The target was a MarR family DNA-binding transcriptional regulator from Veillonellaceae.

Target sequence: MEKTPFLNPSDFLEDEAFLISFNIALICQRICDMQTKILKKYDLTPRQSLVLAYLRNHPEDKITQKILEDKMHLSNPTVTVIVRSMIGKGLIAKEKDTEDRRKYILHMTEKGKAAFNNGRGESRAADDLAYEGLSREDIDYLKSIMRRIMDNLIAEEKK

Starting minibinder sequence: SLSEELLEKLKDIVEEIVENSKSEKVKEFAIDYYQETLDFVDENDDEDDIVEVIERAIPLLSFLL

The two are predicted to dock like this:
Amino acid sequence: MEKTPFLNPSDFLEDEAFLISFNIALICQRICDMQTKILKKYDLTPRQSLVLAYLRNHPEDKITQKILEDKMHLSNPTVTVIVRSMIGKGLIAKEKDTEDRRKYILHMTEKGKAAFNNGRGESRAADDLAYEGLSREDIDYLKSIMRRIMDNLIAEEKK
Amino acid sequence: SLSEELLEKLKDIVEEIVENSKSEKVKEFAIDYYQETLDFVDENDDEDDIVEVIERAIPLLSFLL
């Protein structure tokens, strides 16, 4: 299926700021689509890769599904889908906590460690493709504009 | 299932866009994006990917309401 093209503001919308915001969101979606495609080669989803990264970076912590919900800002049903998929693939295992038998602790398996390492550098490839051909000056300008936009949003949030 | 619930929400959003938008190009975009999502669902067996794609599509198309 063809990917949906960038919308042209002159064709149907008078609010140029709205169209910019929509196209920012669409660009984000297309980058996410590319990350999904790249990581599929390693039998990973982007969110599974993030869970593996979190577990790897917190080896001493008792990581529960609730912690993942909080850290990833995802609902319980969504994290349940992620965890169930990862267990089914053998990437993680679930074990009852010896100190609180009502809690389940998540651990990376050896397969999970290998899968994470194999896919680690590849998720960056989507970004490289998206920004191909932009000069350093273009990138620096984009960063400055994005920072100003973010500063405006943060200032509004504090009100 | 979660994916089925989310897909029904997405369908409802697309139907509302098609019914209410004054722009034929916006309607066409929404229909095309929805079809891309359906194709992804048919081509993939990992519920995590399916849920994630639909969860991302909902807020994107909601911009067009």

All structures and binding effects were predicted rather than measured, and may be inaccurate.

## Variant 1: L60→V

In silico, L60→V lowered affinity relative to the starting design, which served as the reference. In binder helix 3, L60 lay against target F22, A25 and L26, whereas valine reached only F22 and A25. The shorter side chain probably filled this hydrophobic patch less well, and leucine was retained.

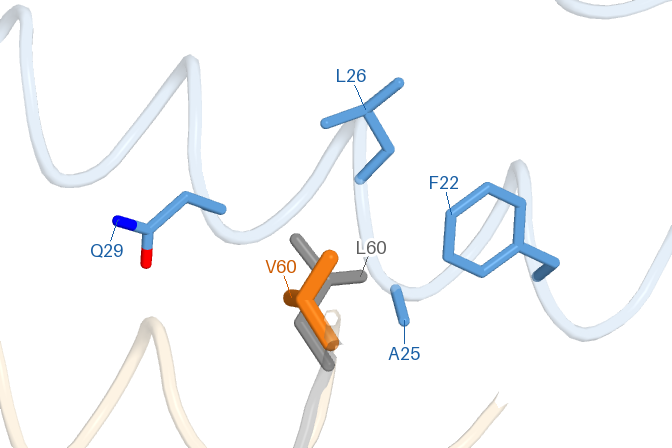
L60→V beside target F22, A25, L26 and Q29, with the old side chain in gray, the new one in orange and target residues in blue. Throughout, dashed lines are the polar contacts of just the one model drawn; the text follows the consensus of the predictions, so the two can differ.

## Variant 2: F40→L

According to the prediction, the F40→L variant bound worse than the reference. The ring of F40, in binder helix 2, rested on target T36, but leucine made no lasting contact. Hydrophobicity alone appeared insufficient without the ring's reach, and the mutation was dropped.

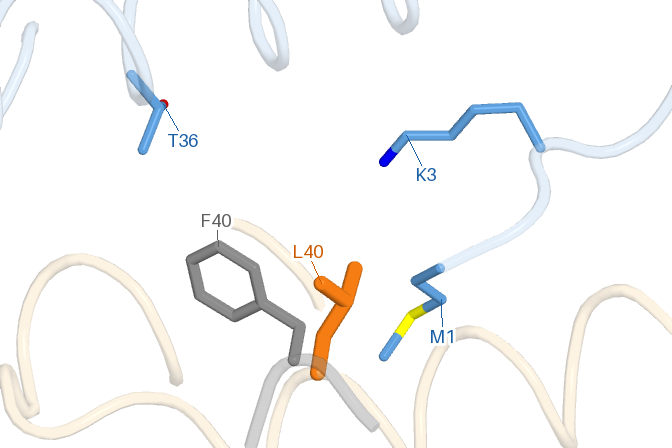
F40→L with target M1, K3 and T36.

## Variant 3: Q35→S

Compared with the reference, the binder carrying Q35→S showed a predicted loss of affinity and was set aside. Neither residue at this helix 2 position engaged the target steadily. A backbone hydrogen bond from binder D48 to target R47 disappeared elsewhere, but the local contacts did not explain the result.

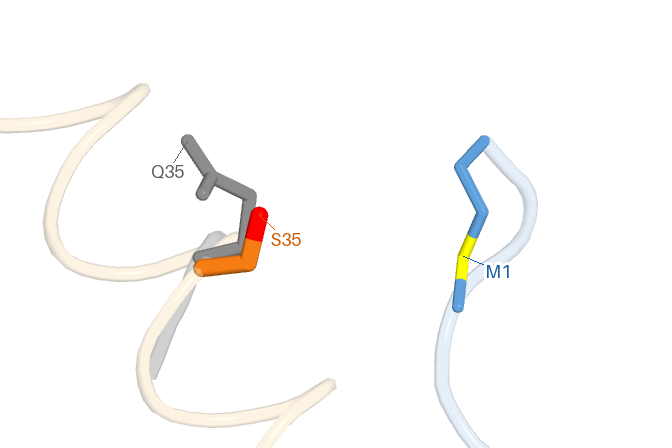
Q35→S near target M1.

## Variant 4: D48→H and V51→Q

With D48→H and V51→Q, the modelled complex seemed far more loosely bound. In binder helix 3, D48 had formed a salt bridge with target R47 and hydrogen bonds with T45 and Q48, while binder V51 had covered target V81. The variant could not be placed reliably, leaving its contacts unknown. Losing either the charge pair or the nonpolar contact could have contributed, and both mutations were discarded.

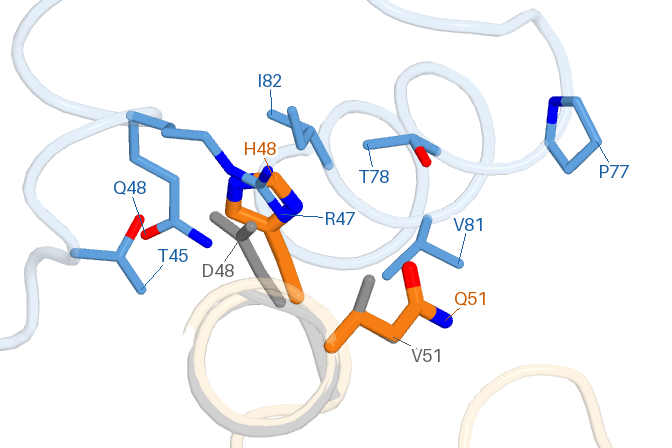
D48→H and V51→Q laid onto the earlier design's pose, with target T45, R47, Q48, V81 and I82.

## Variant 5: Q35→K

Our model suggested that Q35→K did not appreciably affect recognition of the target, so the reference stood. Like glutamine, lysine found no stable partner. Elsewhere, binder F63 gained contact with target A25, and binder E36 lost contact with target M1. Since serine had fared worse, a long polar side chain may have suited this position.

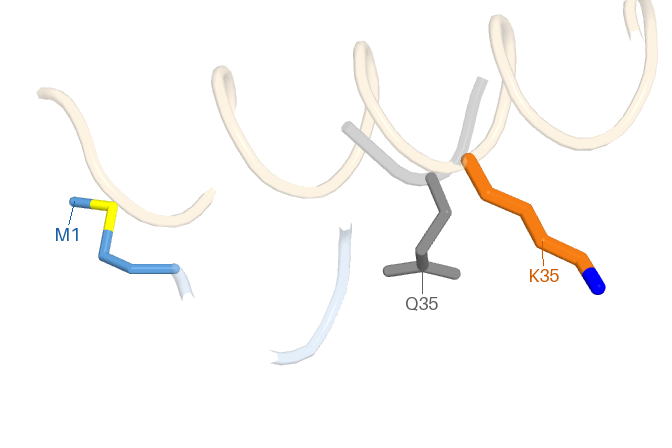
Q35→K near target M1.

## Variant 6: F63→H

Against the reference, the F63→H variant lost on predicted affinity and was not kept. Near the end of binder helix 3, both rings contacted target F18 and F22. With these partners unchanged, the likely cause was the poorer match of polar histidine to a nonpolar, aromatic surface.

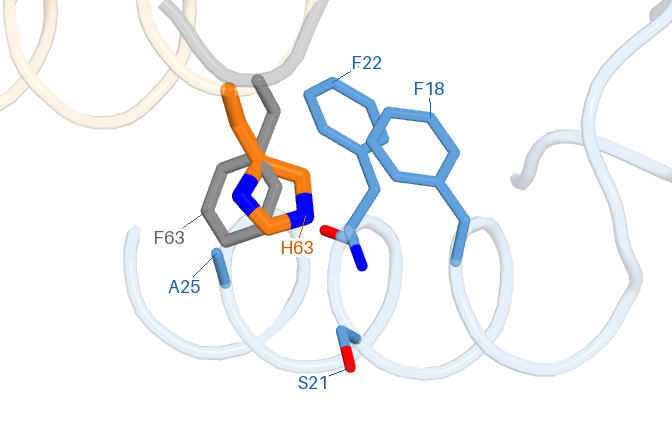
F63→H with target F18, S21, F22 and A25.

## Variant 7: D32→N and D49→A

In silico, D32→N and D49→A together raised affinity greatly, and this variant became the reference. Position 32, in binder helix 2, only grazed target T4 before and after. In helix 3, D49 had leaned on target T45, which alanine scarcely reached.

No new contact explained the gain. Both mutations removed a negative charge that had no salt bridge to the target, which may have eased repulsion within the acidic binder or reduced the cost of shedding water on binding. Neither was tested alone, so neither could be given the credit.

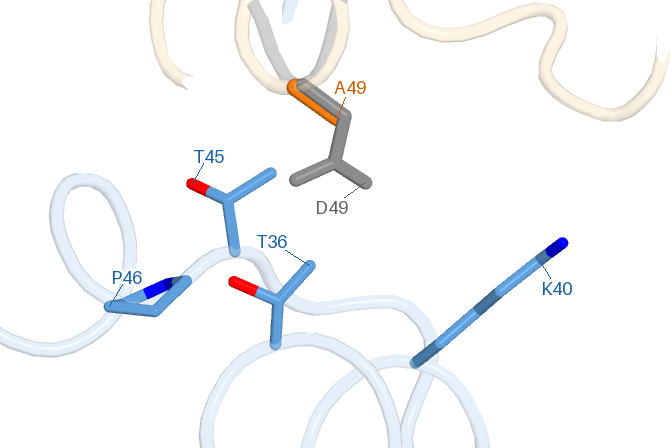
D49→A with target T36, K40, T45 and P46.

## Variant 8: F40→S and F63→Y

The variant with F40→S and F63→Y was predicted to bind worse than the new reference and was dropped. Serine gave up the contact with target T36, as leucine had. Tyrosine kept target F22 and A25 and exchanged S21 for F18. Target K40 lost its hydrogen bond to binder N44 but paired with binder D45. The missing ring at position 40 was a plausible cause, although the added hydroxyl could also have mattered.

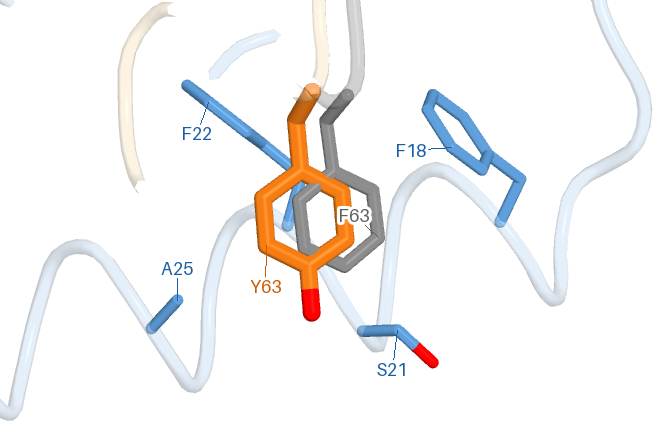
F63→Y with target F18, S21, F22 and A25.

## Variant 9: P59→F

Relative to the reference, the binder carrying P59→F showed a loss of computed affinity. P59, in binder helix 3, had no persistent target contact, and phenylalanine only brushed target A25 and Q29. Binder F29 gained contact with target F18, but binder R56 lost its hydrogen bond to the target Q29 backbone. Proline may have supported a favorable local helix shape, and it was retained.

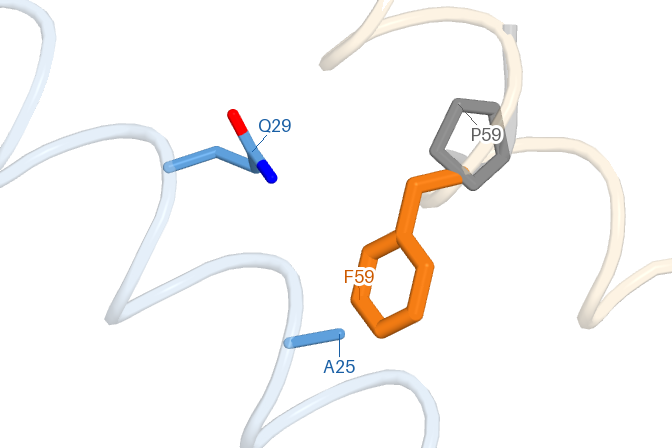
P59→F beside target A25 and Q29.

## Variant 10: R56→S

With R56→S, the predicted complex seemed much more loosely bound. From binder helix 3, R56 had formed a salt bridge with target D33, lain along Q29 and C32, and hydrogen-bonded to both the side chain and backbone of Q29. Serine preserved only hydrogen bonding to the Q29 side chain. Arginine's length and charge both appeared to matter, and it stayed.

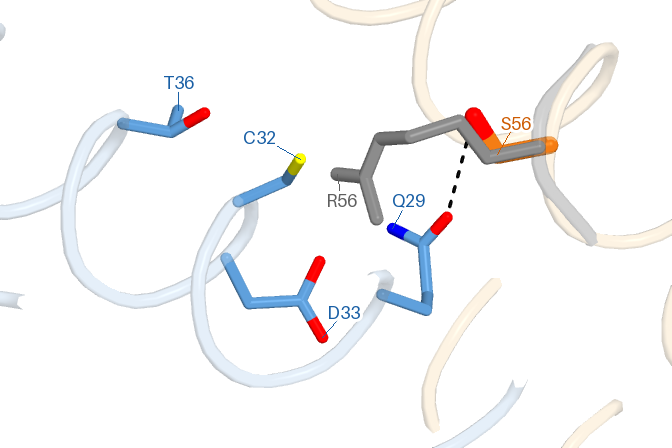
R56→S with target Q29, C32, D33 and T36.

## Variant 11: Y33→F and L64→M

Our model suggested that Y33→F with L64→M hindered recognition of the target. In binder helix 2, Y33 had skimmed target T4, L26, Q29 and R30, and phenylalanine no longer reached Q29. In helix 3, L64 had contacted target F12 and F22, while methionine held only F22. Either the missing hydroxyl or the reduced hydrophobic contact could have been responsible, and neither mutation was kept.

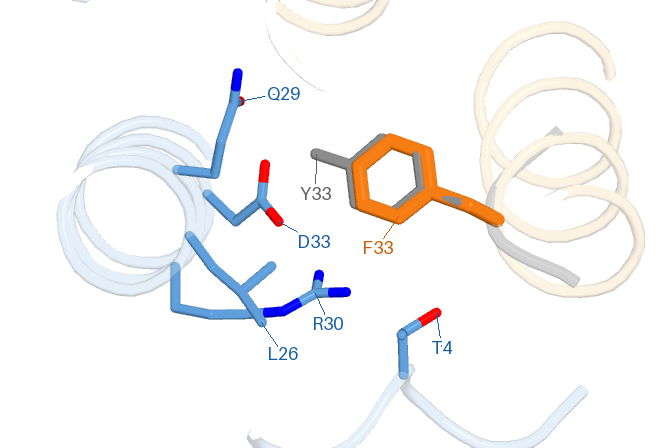
Y33→F with target T4, L26, Q29, R30 and D33.

## Variant 12: E36→K

The E36→K variant lost to the reference on predicted affinity and was discarded. In binder helix 2, E36 had formed a salt bridge with target R30, hydrogen-bonded to T4 and touched K3. Lysine replaced all of these with a salt bridge to target D33, which apparently did not compensate.

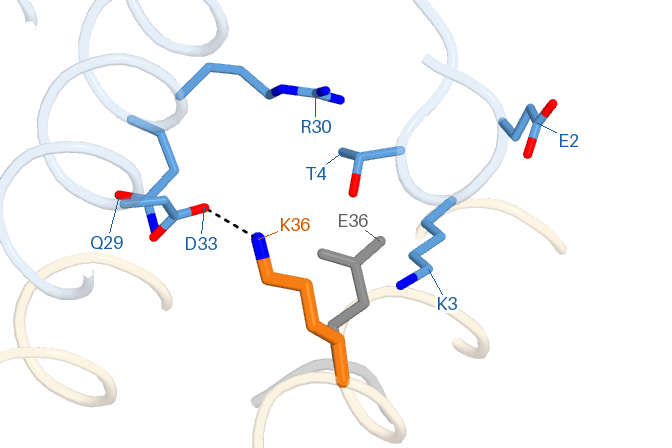
E36→K with target K3, T4, R30 and D33.

## Variant 13: D46→S

In silico, D46→S reduced affinity for the target. From the binder loop preceding helix 3, D46 had paired with target K89 and hydrogen-bonded to Q48 and S85, whereas serine made only marginal contact with S85. Neighboring binder D48 also lost its links to target T45 and R47. The aspartate, which was retained, therefore seemed to help organize a wider polar network.

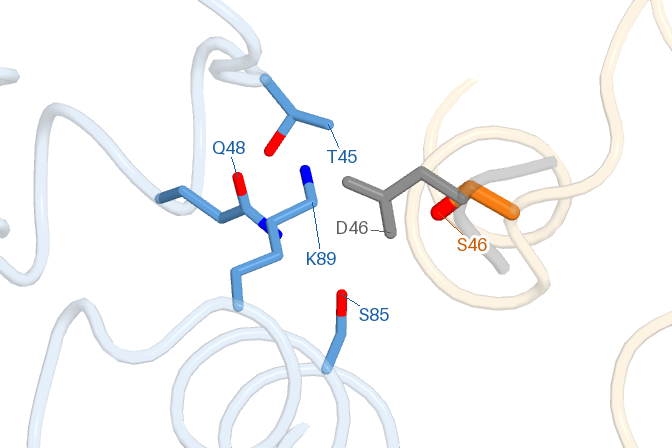
D46→S with target T45, Q48, S85 and K89.

## Variant 14: L2→M and E55→S

According to the prediction, the variant with L2→M and E55→S bound worse than the reference. Near the binder's N terminus, L2 had contacted target P77, T78 and V81, and methionine lost V81. In helix 3, serine abolished the salt bridge of E55 to target R47 and its hydrogen bond to T78. Both losses may have contributed, and the pair was dropped.

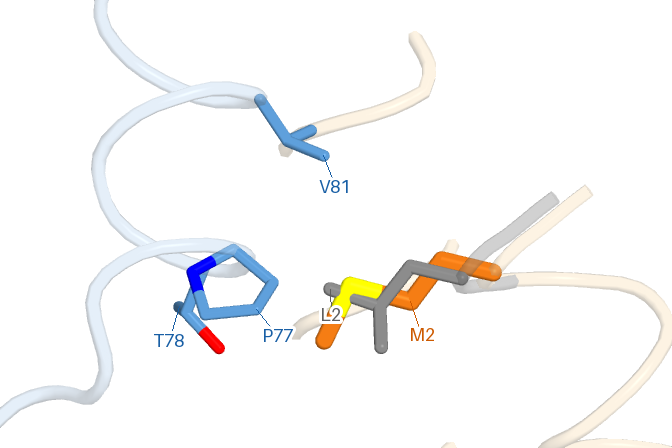
L2→M with target P77, T78 and V81.

## Variant 15: N32→Y

Compared with the reference, the binder carrying N32→Y showed a predicted drop in affinity and was not kept. Asparagine had lightly touched target T4, while tyrosine settled against P5. Contacts shifted elsewhere: binder E52 gained a hydrogen bond to the target R47 backbone, and binder R56 lost one to the target Q29 backbone. The bulky ring may have altered how the binder sat, but the cause was unclear.

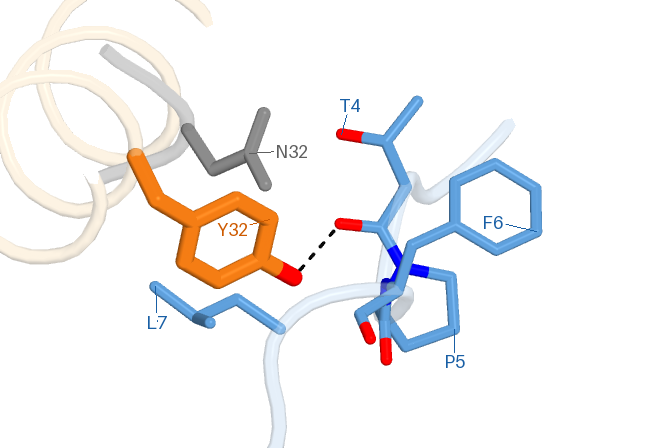
N32→Y with target T4, P5, F6 and L7.

## Variant 16: Q35→F and D48→N

With Q35→F and D48→N, the computed complex seemed far less tightly bound. Phenylalanine lost glutamine's faint contact with target M1. Asparagine lay against target V81, I82 and S85, without the salt bridge to R47 or the hydrogen bonds to T45 and Q48. As in variant 4, the result suggested a need for negative charge at binder position 48, although neither variant isolated it. The reference was unchanged.

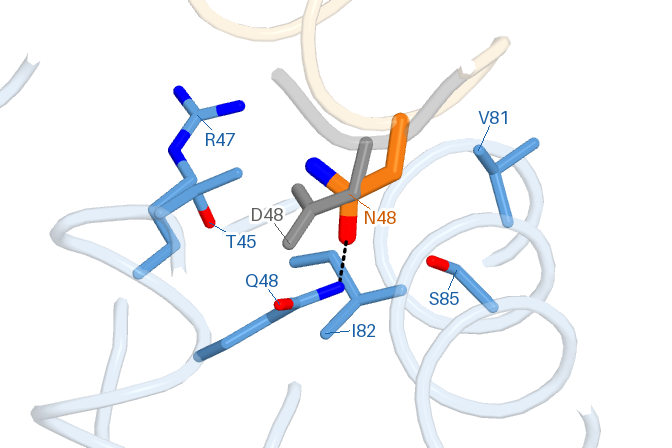
D48→N with target T45, R47, Q48, V81, I82 and S85.

## Variant 17: Y33→N and E43→K

Our model indicated that Y33→N with E43→K impaired recognition, and both helix 2 mutations were discarded. Asparagine traded the ring's light contacts for a hydrogen bond to target Q29. Binder E43 had just reached target K40, whereas lysine had no steady partner. Loss of the ring or repulsion from target K40 could each have played a part.

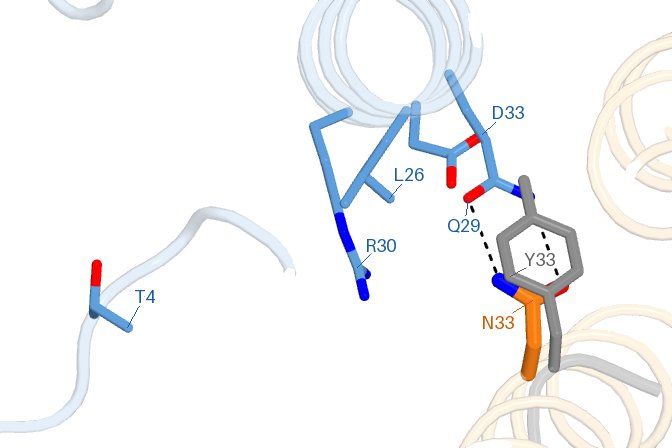
Y33→N with target T4, L26, Q29, R30 and D33.

## Variant 18: V53→K

Against the reference, the V53→K variant won on predicted affinity and was adopted. V53, in binder helix 3, had made no sustained target contact. Lysine reached target D33 and formed a salt bridge, while binder R56 kept its own bridge to that residue. The added attraction apparently outweighed the nearby positive charge of target R30. Unlike E36→K, this mutation engaged target D33 without sacrificing existing contacts.

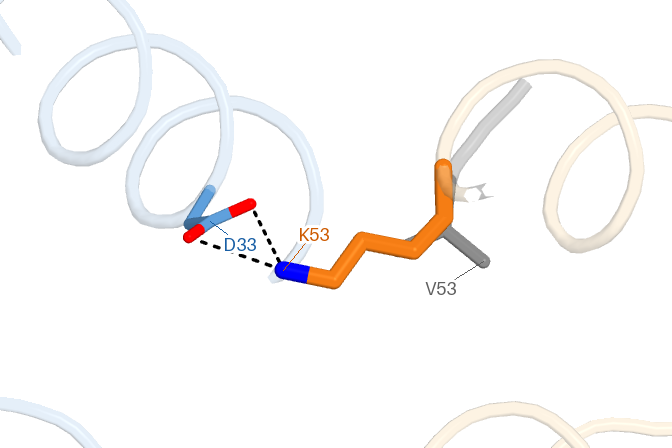
V53→K beside target D33.

## Final design and target preferences

The best design carried D32→N, D49→A and V53→K. Its interface was modelled with confidence, and its predicted affinity was far better than that of the starting design.

Final sequence: SLSEELLEKLKDIVEEIVENSKSEKVKEFAINYYQETLDFVDENDDEDAIVEKIERAIPLLSFLL

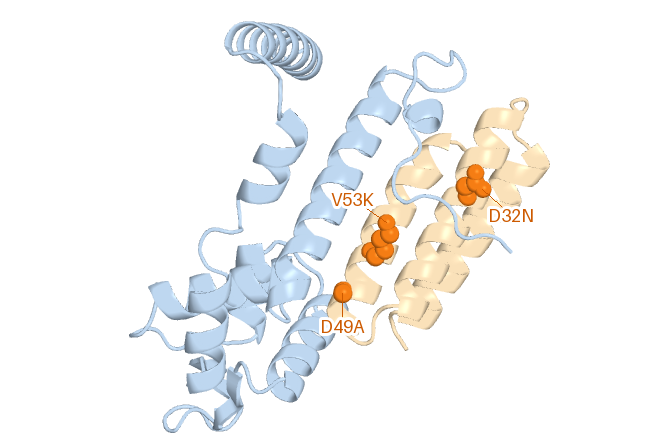
The final complex, with the target in pale blue, the binder in pale orange and side chains that differ from the start as orange spheres.

The predictions favored a binder that matched the target's charges locally. Around target R47 and K89, they favored acidic side chains at binder position 46 and, on the evidence of paired mutations, 48 and 55. Target R30 was suited by binder E36, and target D33 by the long, basic binder residues R56 and K53. Large nonpolar side chains were preferred elsewhere, with binder L60, F63 and possibly L64 on the patch around target F22, and binder F40 on target T36. Neutral N32 and A49 in the binder were jointly preferred to aspartates.

The predictions disfavored shrinking the hydrophobic side chains or making them polar, removing or reversing paired charges, and adding aromatic bulk at binder positions 32 and 59. A new contact was favored when it left the existing network intact.